# Minibinder designs against bacterial Flagellar protein D

Target sequence: MISVTRLNGKPITVNALLIETIEETPDTMITLITGKKIMVLEKVPETVNKVQQYVQSIGLISSQLLRTDSGGV

Starting binder sequence: PSVKELLERIKSILEREPSSAGFRRAAALGDEVIELGKREGILAAMRDVKEELLELEARADEGSAAMNQRAAVLVATERRLRALQ

All structures and changes in binding described here are computed predictions, not measurements.

## 1. A72N

The starting binder is the first reference, meaning the best design so far. This change puts asparagine in place of its Ala72, which sits in helix 4 against target Ser62 and Leu66. Predicted affinity falls sharply. The model cannot place the binder reliably, perhaps because a short polar amide is poorly satisfied beside the target's leucines.

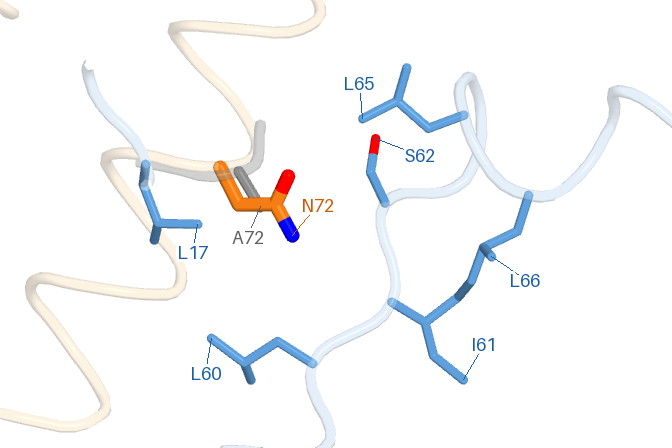
A72N near target Ser62, Leu65 and Leu66, with the old side chain gray, the new one orange and target residues blue. Throughout, dashed lines are the polar contacts of just the one model drawn; the text counts only contacts that most of the models share.

## 2. V3L

Binder Val3, in helix 1, has no consistent contact with the target and becomes leucine. By the model, this design is much less likely to bind. No dependable complex emerges, and the interface contacts do not explain why.

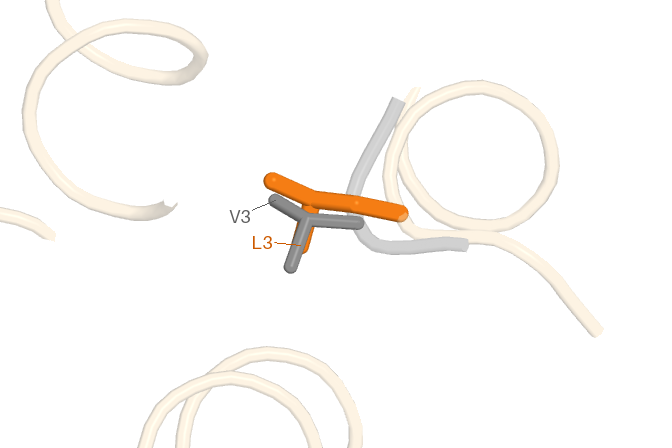
V3L, with no target residue close enough to be drawn.

## 3. N68W

Tryptophan replaces Asn68 of binder helix 4, which lies against target Leu17 and Ile58 and hydrogen-bonds to Tyr54. The change is predicted to be very damaging. The binder's placement becomes uncertain, plausibly because the bulky indole neither fits the space nor reproduces the amide's hydrogen bond.

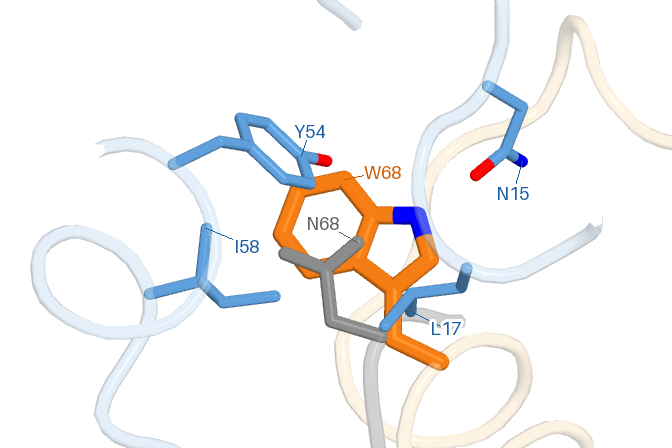
N68W among target Leu17, Tyr54 and Ile58.

## 4. A72R

Binder Ala72, next to target Ser62 and Leu66, becomes arginine. This is predicted to be tolerated, with no clear gain, so the reference stands. Arg72 reaches target Leu60 instead, while binder Glu57 loses contact with target Leu18. The gains and losses may roughly cancel.

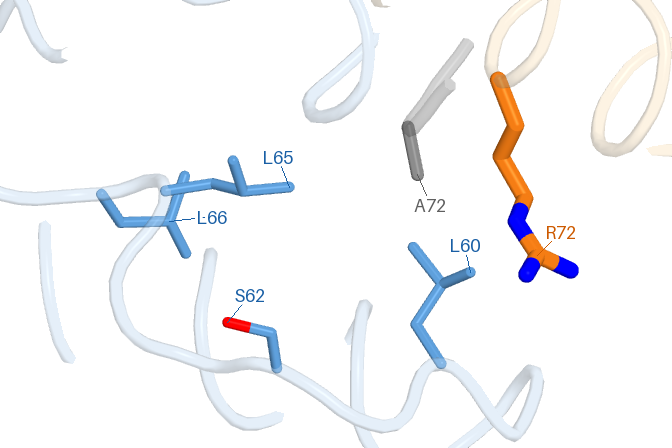
A72R with target Leu60, Ser62 and Leu66.

## 5. L53Y

Leu53, in binder helix 3, rests on target Ile33 and is changed to tyrosine. Predicted binding is far weaker. The model finds no convincing bound arrangement, suggesting that this hydrophobic contact cannot accommodate a larger ring with a polar tip.

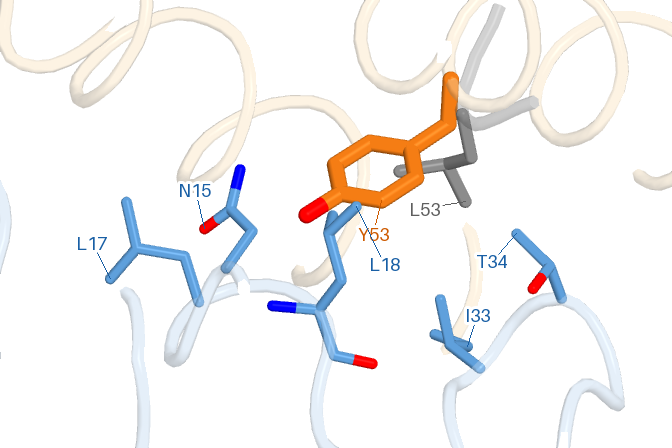
L53Y laid onto the reference's pose, near target Leu18, Ile33 and Thr34.

## 6. A72M

Methionine takes the place of binder Ala72, the neighbor of target Ser62 and Leu66. Predicted affinity rises, and this design becomes the reference. Met72 contacts target Leu60 instead. A long, flexible side chain seems able to reach this leucine, and methionine may suit it because it carries no charge.

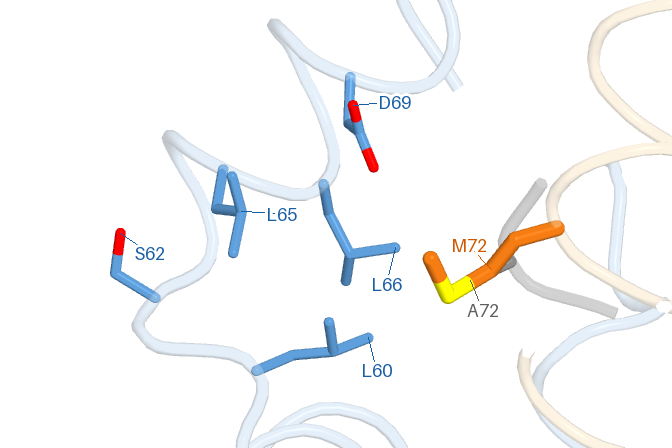
A72M beside target Leu60, Ser62 and Leu66.

## 7. E62D

Binder Glu62, a loop residue touching target Met1, is shortened to aspartate. The change is predicted to be harmful and is not kept. Asp62 has no lasting target contact, although binder Phe23 gains one with target Leu65, and binder Met72 with target Ser62. Aspartate may simply be too short to reach Met1.

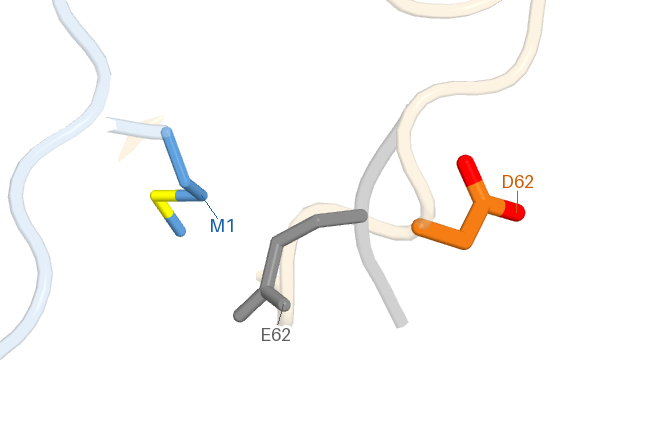
E62D near target Met1.

## 8. E62D and N68D

Aspartate replaces both binder Glu62, which touches target Met1, and binder Asn68, which meets target Leu17 and Ile58. Predicted affinity falls steeply. The model settles on no reliable complex. Since E62D alone costs less, N68D probably adds harm by placing a negative charge against hydrophobic side chains.

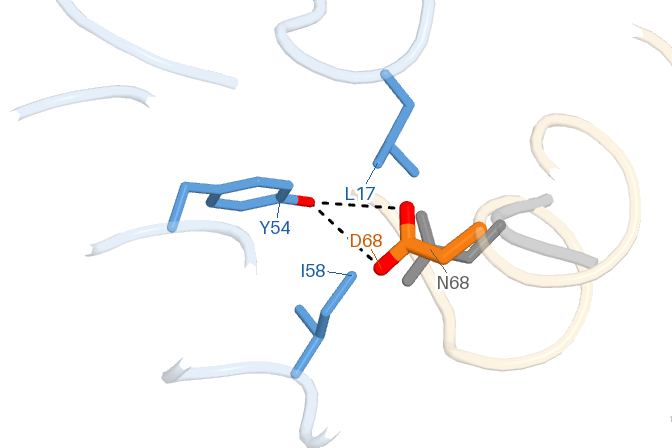
N68D with target Leu17, Tyr54 and Ile58.

## 9. K50T

Lys50 of binder helix 3 lies along target Thr34 and becomes threonine. The model rates this design much less likely to bind. Its position on the target is unresolved. Threonine lacks lysine's reach and is less suited to a helix, and either could matter.

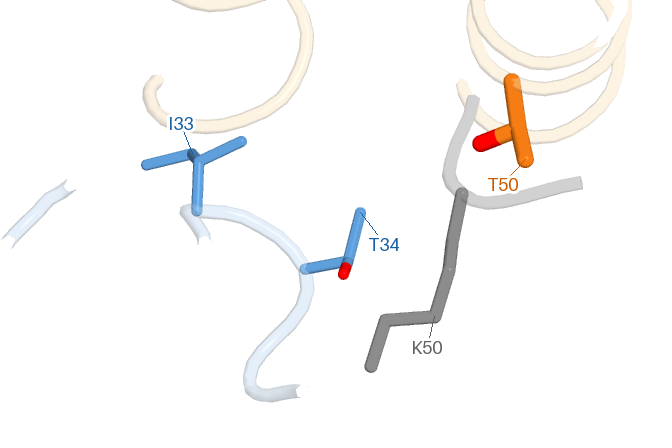
K50T beside target Ile33 and Thr34.

## 10. L54E and D61H

Binder Leu54, which contacts target Thr34 from helix 3, becomes glutamate, while binder Asp61, a loop residue with no stable target contact, becomes histidine. The pair is predicted to be advantageous, and both changes join A72M in the reference. Glu54 keeps the Thr34 contact, and His61 only grazes target Thr13. Glutamate may suit a partly exposed site, but neither change is tested alone, so neither can take the credit.

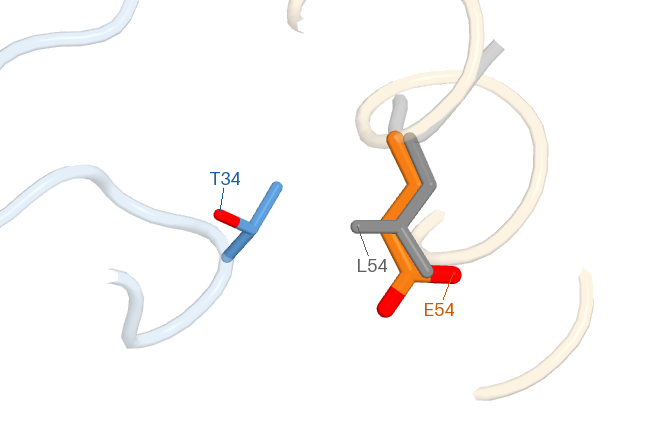
L54E next to target Thr34.

## 11. E78Y

Tyrosine replaces Glu78, which leans on target Ile33 from binder helix 4. Predicted binding is stronger, and the change is carried into the reference. Tyr78 also contacts Ile33, and binder Asn68 regains contact with target Ile58. An aromatic ring probably covers the hydrophobic Ile33 better than a charged side chain does.

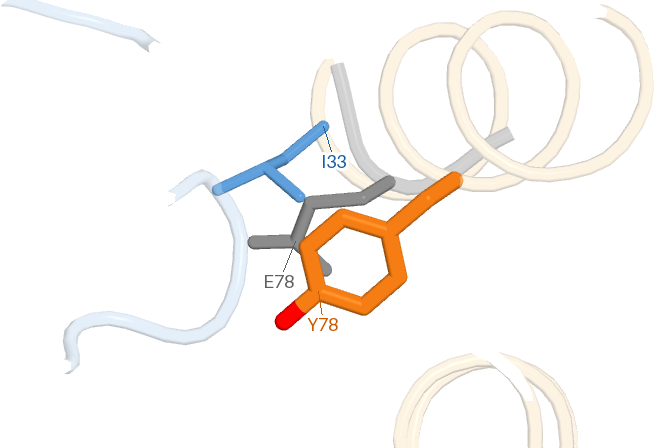
E78Y against target Ile33.

## 12. L56A and R82P

Binder Leu56, which brushes target Asn15 and Leu18 from helix 3, becomes alanine. Binder Arg82, which forms a salt bridge from helix 4 to target Glu20, becomes proline. Together they are predicted to be highly damaging. No trustworthy complex results. Proline cannot make the salt bridge and may distort the helix, while alanine removes hydrophobic bulk, but their effects cannot be separated.

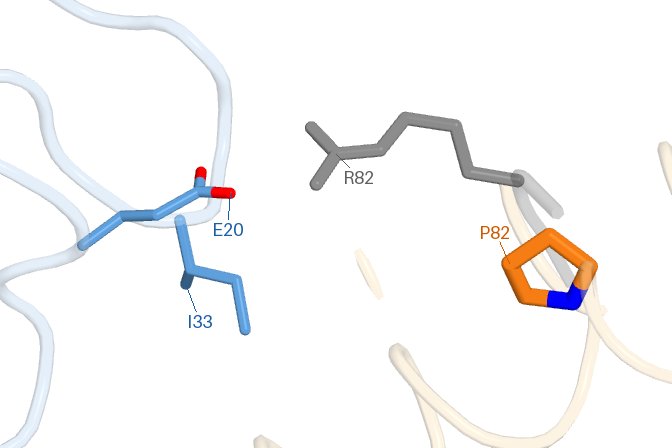
R82P near target Glu20 and Ile33.

## 13. M72R

Binder Met72, which has no persistent target contact in the current reference, is changed to arginine. The change is predicted to be harmless but no improvement, so methionine stays. Arg72 again reaches target Leu60. In this background the two long side chains appear about equally suitable, despite arginine's charge.

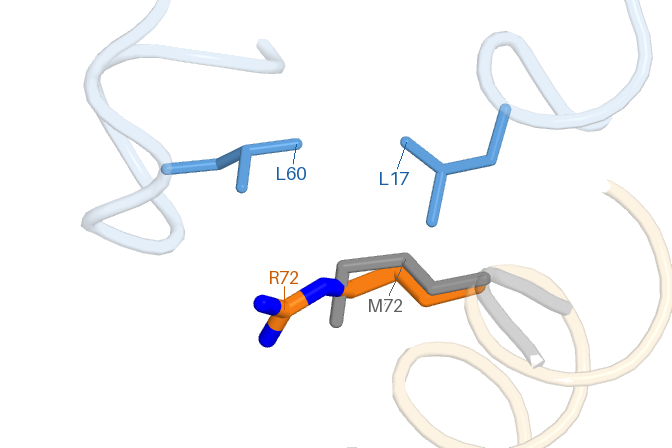
M72R with target Leu17 and Leu60.

## 14. N68H

Histidine replaces binder Asn68, which contacts target Leu17 and Ile58 and hydrogen-bonds to Tyr54. Predicted affinity falls, and asparagine is retained. His68 keeps only the Leu17 contact. Its ring probably cannot match the amide's geometry, though it is less disruptive than tryptophan.

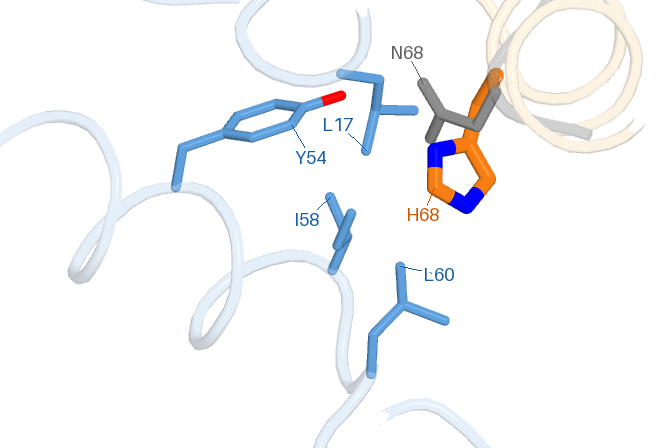
N68H among target Leu17, Tyr54 and Ile58.

## 15. R79K

Arg79, in binder helix 4, forms a salt bridge with target Glu20 and touches Ile33; here it becomes lysine. Predicted binding is essentially unchanged, and the reference stands. Lys79 keeps the Ile33 contact without the salt bridge. That bridge may be dispensable because binder Arg82 also pairs with Glu20.

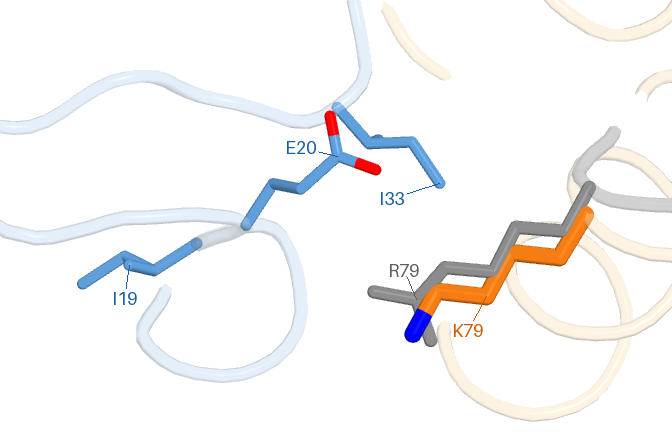
R79K near target Ile19, Glu20 and Ile33.

## 16. L56S

Binder Leu56, in only light contact with target Asn15 and Leu18, becomes serine. This is predicted to be very harmful. Ser56 skims the same residues, but binder Glu57 loses its hydrogen bond to target Thr34, and binder Ala60 parts from target Asn15. Leucine may therefore hold the end of helix 3 in position for its neighbors.

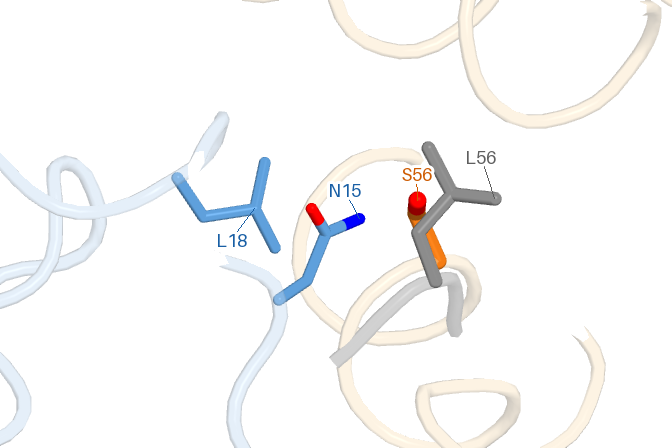
L56S beside target Asn15 and Leu18.

## 17. E57K

Lysine replaces Glu57 of binder helix 3, which contacts target Leu32, hydrogen-bonds to Thr34 and forms a salt bridge with Lys36. The design is far less likely to bind, by the model. No well-defined complex remains. The reversed charge probably repels target Lys36, and lysine cannot accept a hydrogen bond as the carboxylate does.

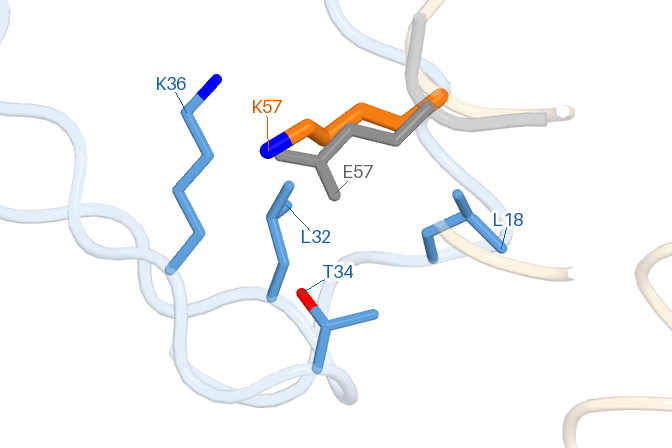
E57K laid onto the reference's pose, near target Leu32, Thr34 and Lys36.

## The best design

Design 11 is the best overall. It carries L54E, D61H, A72M and E78Y, and its predicted binding is far stronger than that of the starting binder, with a confidently modelled interface.

Final sequence: PSVKELLERIKSILEREPSSAGFRRAAALGDEVIELGKREGILAAMRDVKEELEELEARAHEGSAAMNQRAMVLVATYRRLRALQ

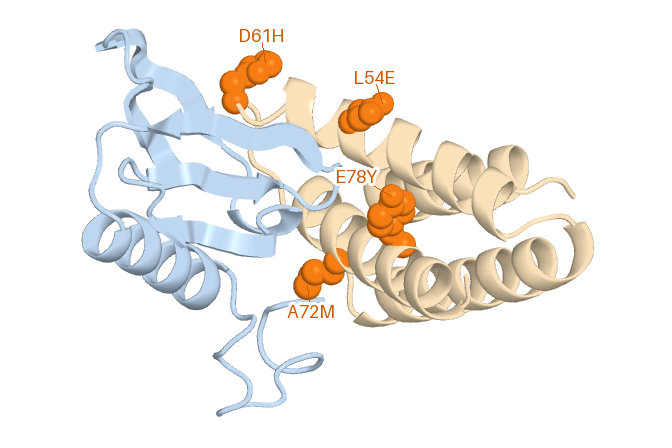
The whole final complex, with the target pale blue, the binder pale orange and side chains that differ from the start as orange spheres.

## What this target wants from a binder

The predictions favor an interface carried by binder helices 3 and 4. Target Ile33 is covered by binder Leu53, Val75, Tyr78 and Arg79, with leucine preferred to tyrosine at 53 and tyrosine to glutamate at 78. Beside it, target Thr34 meets binder Glu54 and the long Lys50, which hydrogen-bonds to its backbone.

The favored charges complement the target's: binder Glu57 faces target Lys36, and binder Arg79 and Arg82 face target Glu20, with lysine tolerated at 79. Binder position 68 favors a small neutral amide that fits against target Leu17 and Ile58 and hydrogen-bonds to Tyr54. Binder position 72 does well with methionine and accepts the similarly flexible arginine.

The predictions argue against rings or, probably, a negative charge at binder position 68, a positive charge at 57, asparagine at 72, and shorter side chains at 50, 56 or 62. Proline at 82 is suspect, though never tested alone. They also favor keeping binder Val3 and Leu56, which show that a residue with little or no target contact is not necessarily free to change.